The starting design is an 85-residue helical minibinder that lays its first and fourth helices against strands and neighboring loops of aegerolysin Aa-Pri1, from Cyclocybe aegerita.

Target sequence: AYAQWVIIILHNVGSSPFKIANLGLSWGKLYADGNKDKEVYPSDYNGKTVGPDEKIQINSCGRENASSGTEGSFDIVDPNDGNKTIRHFYWECPWGSKRNTWTPSGSNTKWMVEWSGQNLDSGALGTITVDVLRKGN

Starting binder: SHHLSEQSVPDIADILLIKGLSESDAVKFGKLQEKVVRRQRRGETGGAARRAKAEVRRAARALQKRFANSKEAQAALAMALRSVQ

Predicted starting complex, target first:
Amino acid sequence: AYAQWVIIILHNVGSSPFKIANLGLSWGKLYADGNKDKEVYPSDYNGKTVGPDEKIQINSCGRENASSGTEGSFDIVDPNDGNKTIRHFYWECPWGSKRNTWTPSGSNTKWMVEWSGQNLDSGALGTITVDVLRKGN
Amino acid sequence: SHHLSEQSVPDIADILLIKGLSESDAVKFGKLQEKVVRRQRRGETGGAARRAKAEVRRAARALQKRFANSKEAQAALAMALRSVQ
Repeated sequence: AYAQWVIIILHNVGSSPFKIANLGLSWGKLYADGNKDKEVYPSDYNGKTVGPDEKIQINSCGRENASSGTEGSFDIVDPNDGNKTIRHFYWECPWGSKRNTWTPSGSNTKWMVEWSGQNLDSGALGTITVDVLRKGN
Repeated sequence: SHHLSEQSVPDIADILLIKGLSESDAVKFGKLQEKVVRRQRRGETGGAARRAKAEVRRAARALQKRFANSKEAQAALAMALRSVQ
């Protein structure tokens, strides 16, 4: 039913908030934590602030009964610096036995960002943890 | 599934230098990180790649002890440790 999926856990390990911006999908849907049958929407995430030690989980999968994976992107931005981009994240978990994509891009010298957990072979893209830290505190 | 980003090299250096790490020690740690980044870029997964990661882990844990009183240094070093598992 939902073999193509990704779970992105954004974790603020620092003392300064960041914000989710420009979340969108070209394929698939977003779903509520723990329930792939409950669709949610980019507007449920765009504009949300992730404060110190907080986590937010973005979940996406293909649509049921369709030859569909999931493909999308979003930014994390600095609300205390004119919403400047911290990082941009692109993903694709294609339908079929094709390789997955996870492509963080951009840079911001005030922020350190690391990620882990991605499966870049076939199958589900998996659960990706993204740690976000504003430097200088 | 683990990845140490190239950008983490200057990021961790910036944090630790502000917290009082010497320039020579920051360069030393940065070189260990760079070894891991280079092997990742080449797709290496064998013993040499594992040993390079182990060197970063040992150095990062030692720095965590040295900077035990800095939440920021602790967080940055923990991020590196997760990336080189």

Binder I12, A75, A76 and M79 cover a nonpolar patch formed by target V13, M112 and L133. Around it, salt bridges join binder D11 and D14 to target K135, binder K71 to target D53, and binder R82 to target D131. Binder serines hydrogen-bond to target E114.

All structures are computed, and each verdict on binding is a prediction from the modeled interface, not a measurement. Every swap is made on the working design, the best at that point, and carries forward only if it improves on it.

Binder F67 lies in a loop, with no lasting target contact. Could F67L give the binder a tighter predicted hold?

Prediction: No, a far looser hold. The binder no longer settles into a reliable pose. Contacts do not explain this, though the aromatic ring may support the binder's own fold.

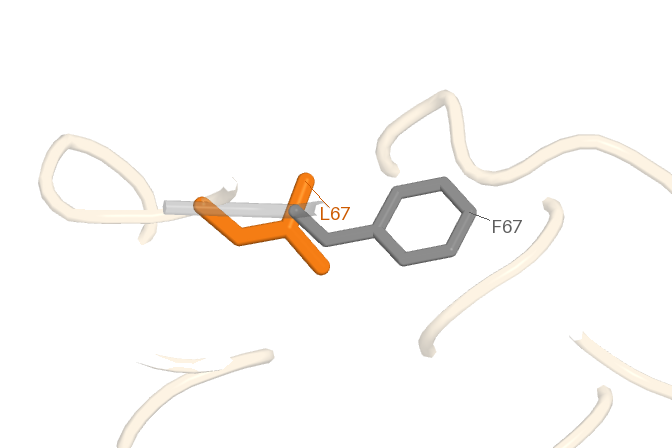
F67L, with the old side chain gray and the new one orange; target residues, blue in close-ups, are too distant to appear. The close-ups each come from a single predicted structure, whose polar contacts are dashed; the discussion ignores those that don't recur across predictions.

Binder Q7, in helix 1, grazes target R87, G106 and S107. True or false: Q7N would boost predicted affinity.

Prediction: False; affinity dips slightly. The shorter amide no longer reaches the target, and binder S1 and S5 lose hydrogen bonds to target G117 and E114, which may account for the dip.

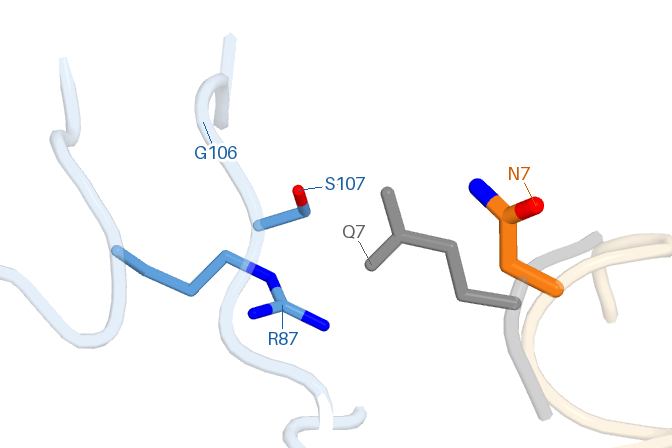
Q7N beside target R87, G106 and S107.

Binder K19, in helix 1, brushes target N137. Could K19Q weaken the modeled interaction?

Prediction: Unlikely; it should strengthen it. The glutamine has no regular partner, but binder I15 now reaches target M112 and L133. Removing a positive charge near target K135 may help the helix settle. K19Q is kept.

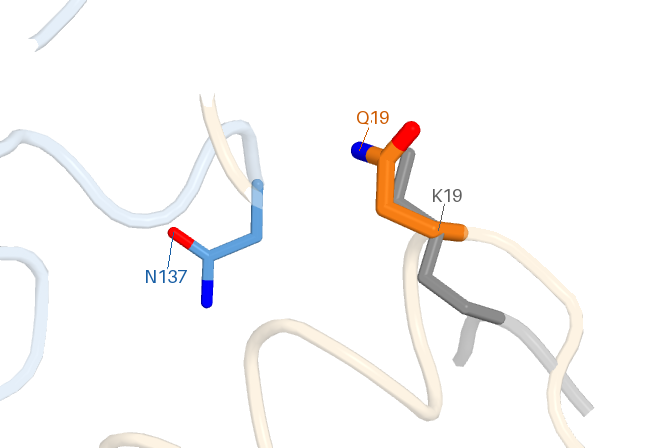
K19Q beside target N137.

Binder I18, in helix 1, rests against target K135, G136 and N137. Would one expect I18E to bind less well than the working design?

Prediction: Yes, much weaker binding is anticipated. No dependable pose emerges. A carboxylate is probably a poor substitute for nonpolar packing here, even with a target lysine nearby.

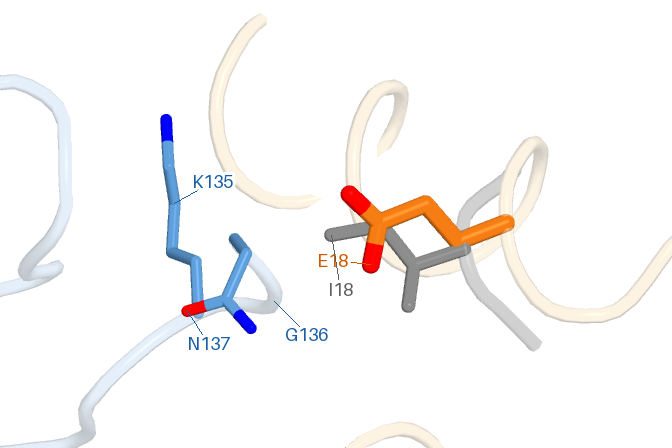
I18E with target K135, G136 and N137.

Binder I18 thus remains against that target loop. Would choosing I18H give a better predicted binder?

Prediction: No, a worse one. Histidine hydrogen-bonds to the backbone of target G136 and touches N137 but leaves K135, while binder I15 slips off target M112 and L133. The new bond apparently cannot repay the lost packing.

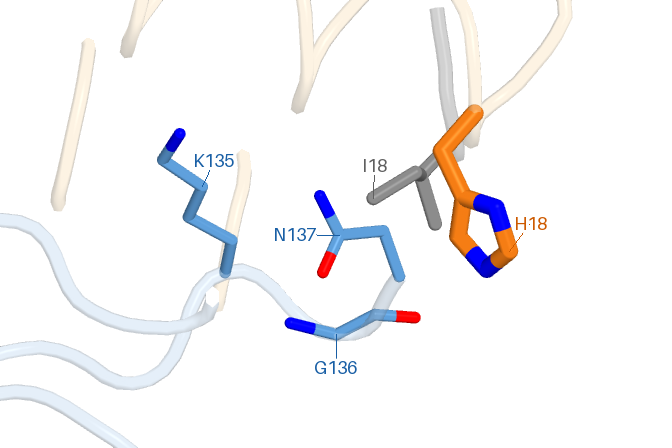
I18H with target K135, G136 and N137.

Binder K71, in helix 4, lies against target G14 and pairs with target D53. Is K71R bad news for predicted binding?

Prediction: Yes, binding suffers. Arginine meets target G14 and S15 and hydrogen-bonds to the G14 backbone, but the salt bridge disappears. The placement of the charge seems to matter as well as its sign.

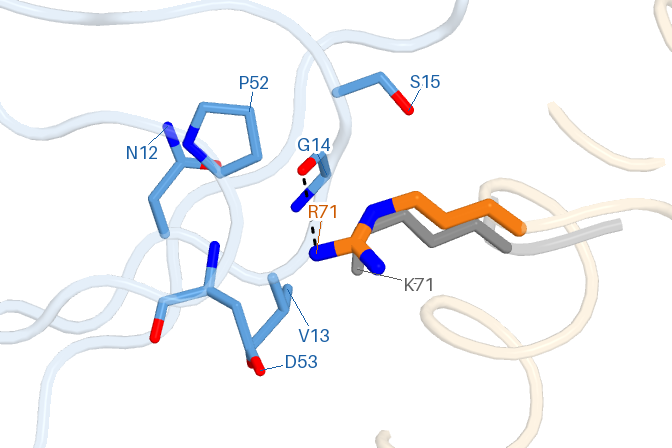
K71R among target V13, G14, S15 and D53.

Binder Q33 sits in helix 2, off the interface. Could Q33M tighten the modeled hold on the target?

Prediction: Yes, a slightly tighter hold. Methionine also stays off the target, and binder M79 loses touch with target L133, so the contacts leave the gain unexplained. Q33M joins the working design.

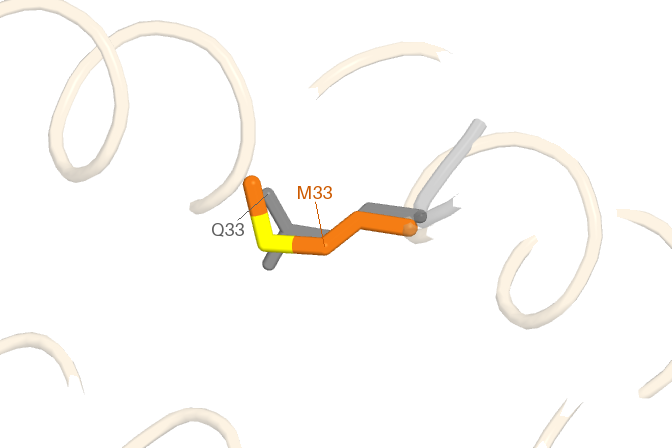
Q33M, with no target residue close enough to show.

Binder I15, in helix 1, nestles against target M112, L133 and K135. True or false: I15L would raise computed affinity.

Prediction: False; affinity goes down. Leucine keeps target L133 and K135 but misses M112. Despite new hydrogen bonds elsewhere, the one from binder S8 to target E114 is lost. Isoleucine's branching probably fits this patch better.

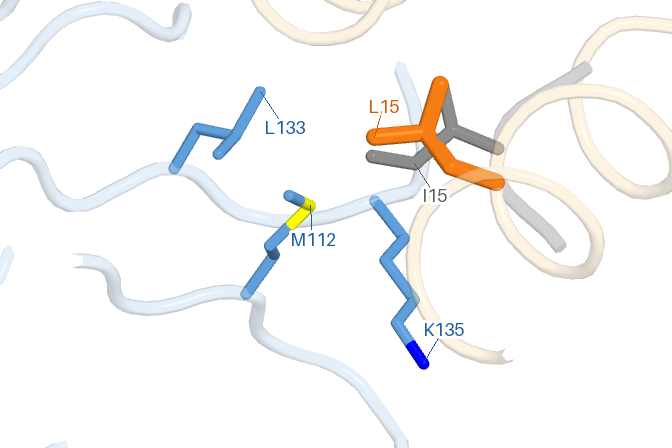
I15L against target M112, L133 and K135.

Binder D11, in helix 1, touches target M112 and forms a salt bridge with target K135. Could D11S weaken the predicted interaction?

Prediction: Yes, it likely weakens it. Serine still meets target M112 but gives up K135, and binder I18 loses target G136 and N137. The charge pair may help hold helix 1 against this loop.

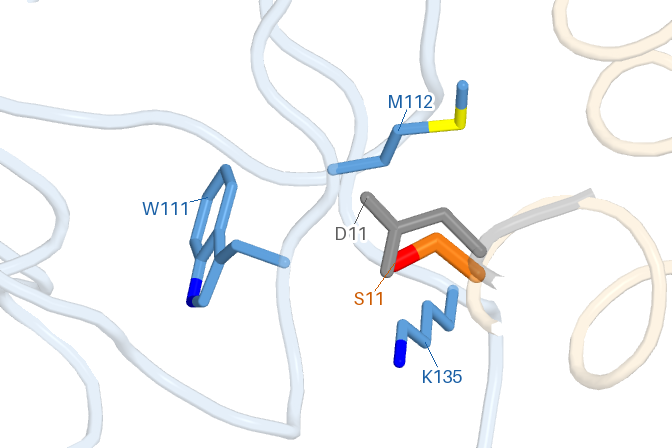
D11S with target W111, M112 and K135.

Binder D14, a helical turn along, also pairs with target K135. Would one anticipate weaker binding from D14E?

Prediction: No, comparable binding is anticipated. Glutamate preserves both packing and salt bridge, suggesting that either acid can serve. The working design retains D14.

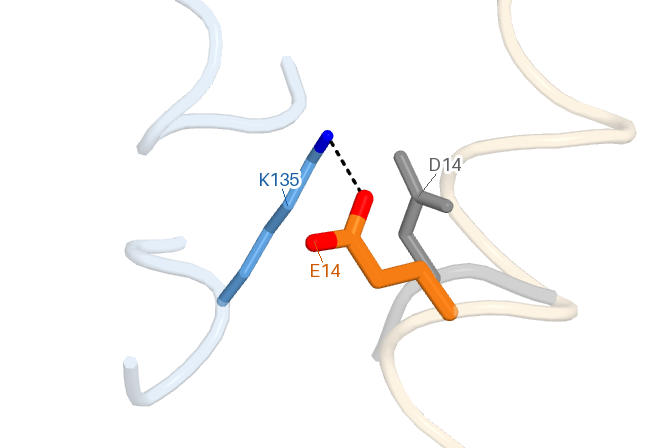
D14E beside target K135.

Binder L17 in helix 1, A68 in a loop and V84 in helix 4 all lack persistent target contacts. Would L17I/A68P/V84A make a better predicted binder?

Prediction: Yes, a better binder. None of the new residues engages the target, though binder S5 gains a hydrogen bond to target E114. Proline might stiffen the loop, but no single swap can be credited. All three carry forward.

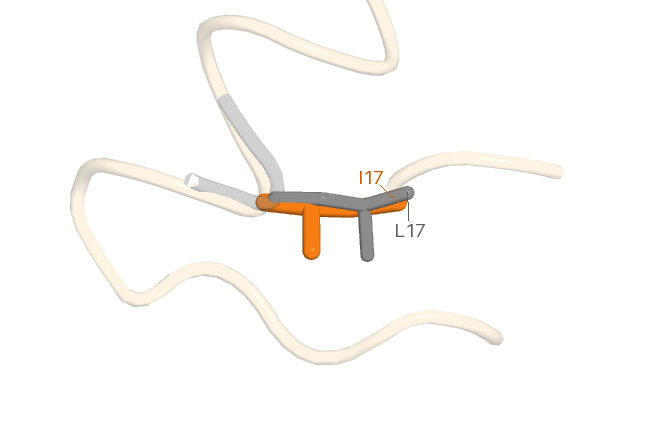
L17I, with no target residue near enough to draw.

Binder D14 pairs with target K135, binder Q19 skims that same lysine, and binder S70 sits in a loop without a target partner. Is D14E/Q19K/S70V bad news for modeled binding?

Prediction: Yes, binding falls. The salt bridge survives and binder K19 and V70 stay unengaged, while binder I15 and I18 lose packing. Since D14E alone was neutral and removing K19 helped earlier, the restored lysine is a plausible cause, although S70V may contribute.

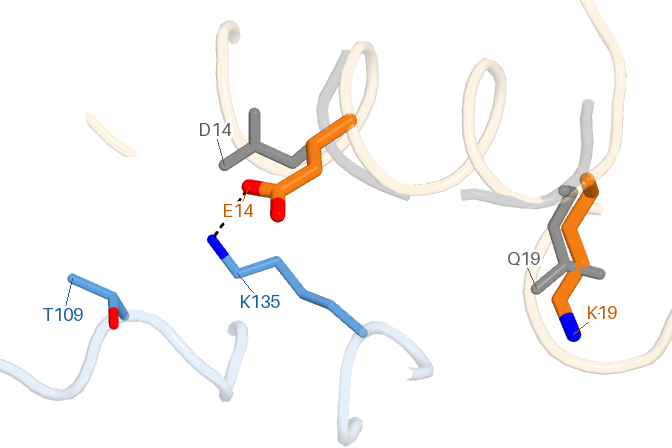
D14E/Q19K with target T109 and K135.

Binder Q19 makes only glancing contact with target K135. Could Q19A give a tighter predicted hold?

Prediction: Yes, a tighter hold. Alanine has no lasting contact itself, but binder L4 now meets target E114, and binder K71 hydrogen-bonds to the backbone of target G14. A small, uncharged, helix-favoring residue may improve the seating indirectly. Q19A is adopted.

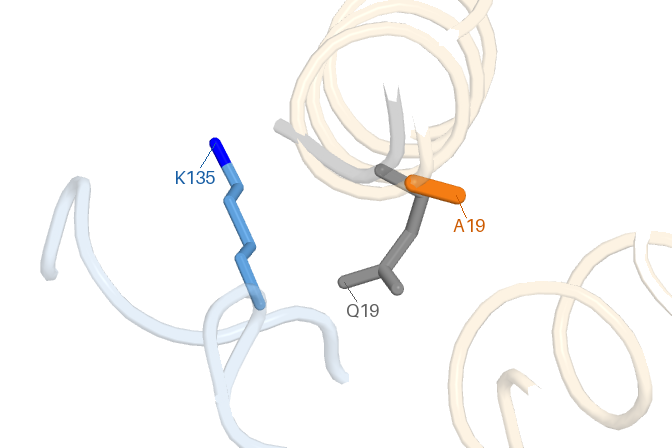
Q19A near target K135.

Binder Q40, in helix 2, does not engage the target. True or false: Q40H would lift modeled affinity.

Prediction: False; affinity stays about level. Histidine is likewise outside the interface, which may be why little changes, although some packing around target E114 is lost. Q40 stays.

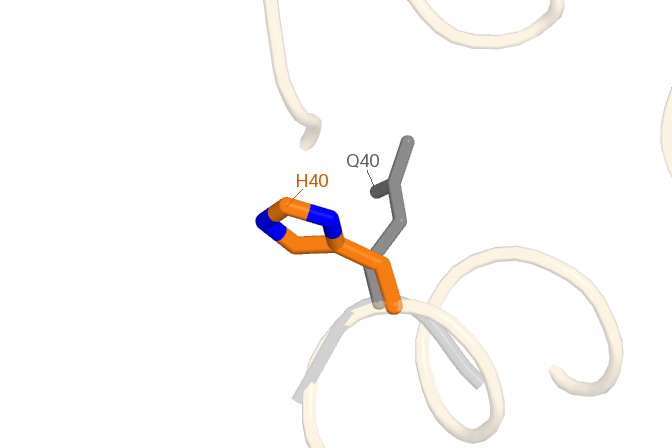
Q40H, with no target residue in range.

Binder D25, E55 and A78, in helices 2, 3 and 4 respectively, have no regular target partners. Could D25L/E55R/A78R weaken the computed interaction?

Prediction: Unlikely; it should stay similar. The replacements find no partners either, so the shift toward positive charge seems tolerated at these sites. The swaps are not kept.

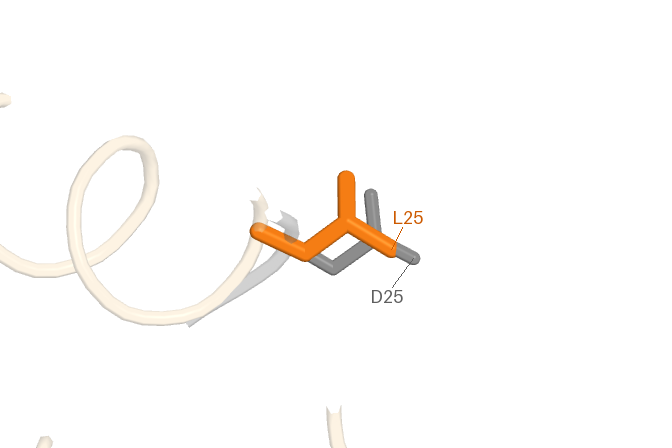
D25L, with no target residue close by.

In the working design, binder I18 leans on target K135 and G136. Would one anticipate I18E binding less well in this updated setting?

Prediction: Yes, far weaker binding is anticipated. Glutamate only grazes target K135, G136 and N137, and binder K71 loses its hydrogen bond to target G14. The charged group probably favors water over the surface that isoleucine covered.

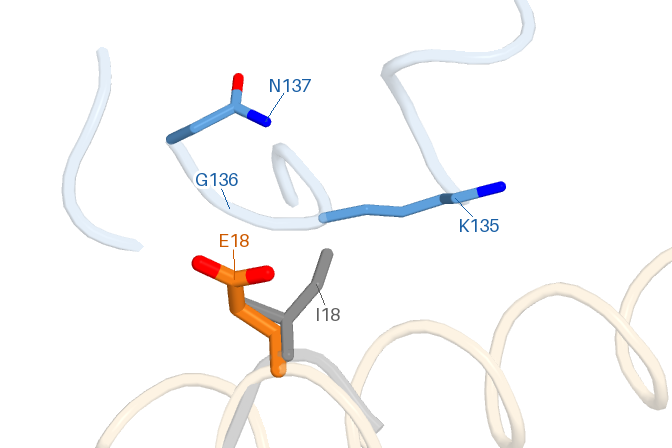
I18E near target K135, G136 and N137.

Binder L4, in the N-terminal loop, rests on target E114. Would choosing L4W yield a better predicted binder?

Prediction: No, a worse binder. Tryptophan hardly meets target E114, which loses its hydrogen bonds to binder S5 and S8. The binder's tip gains contacts with target W115, S116 and Q118, suggesting that the bulky ring shifts the loop into a less useful position.

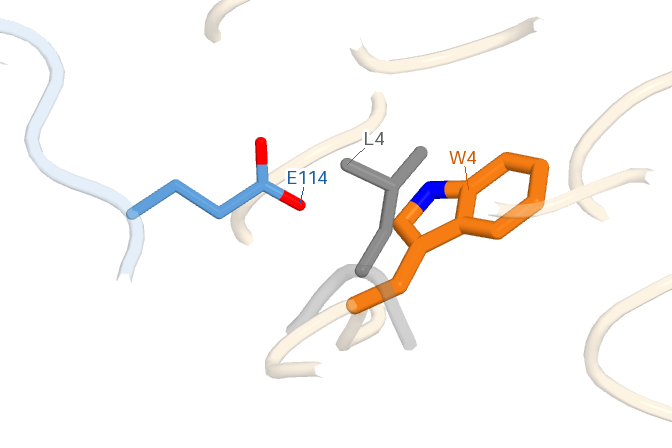
L4W beside target E114.

Binder K71 hydrogen-bonds to the backbone of target G14 and forms a salt bridge with target D53. Is K71N bad news for predicted binding?

Prediction: Yes, binding suffers greatly. Short, neutral asparagine loses both interactions and merely brushes target S15. Together with the arginine design, this suggests that lysine supplies both the charge and the geometry this site needs.

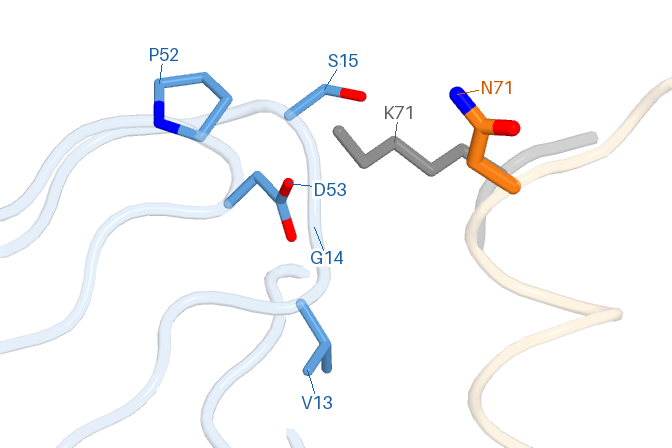
K71N among target V13, G14, S15, P52 and D53.

The best design overall carries L17I/K19A/Q33M/A68P/V84A, with position 19 changed by way of glutamine. It is predicted to bind far better than the starting design, and its interface is modeled with confidence.

Final binder: SHHLSEQSVPDIADILIIAGLSESDAVKFGKLMEKVVRRQRRGETGGAARRAKAEVRRAARALQKRFPNSKEAQAALAMALRSAQ

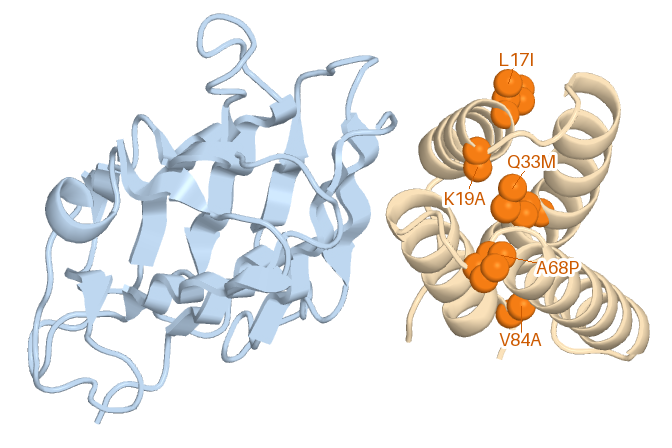
The final complex, with the target pale blue, the binder pale orange and side chains that differ from the start as orange spheres.

The predictions favor a binder that covers target V13, M112 and L133 with nonpolar side chains, here I12, I15, A75 and M79, and sets I18 against the target loop at K135 and G136. Around that core they favor acids at binder 11 and 14 for target K135, and lysine at binder 71 for target D53. The final model also pairs binder R82 with target D131 and binder S5 and S8 with target E114, though these binder residues, like I12, A75 and M79, were never swapped.

Every retained swap lies where the new side chain has no lasting target contact, so the predicted gains appear indirect, with small, neutral alanine the preferred choice at binder 19. The changes to avoid in the binder are glutamate or histidine at 18, leucine at 15, serine at 11, lysine at 19, arginine or asparagine at 71, and tryptophan at 4. The predictions also favor keeping binder F67, even though it has no steady partner on the target.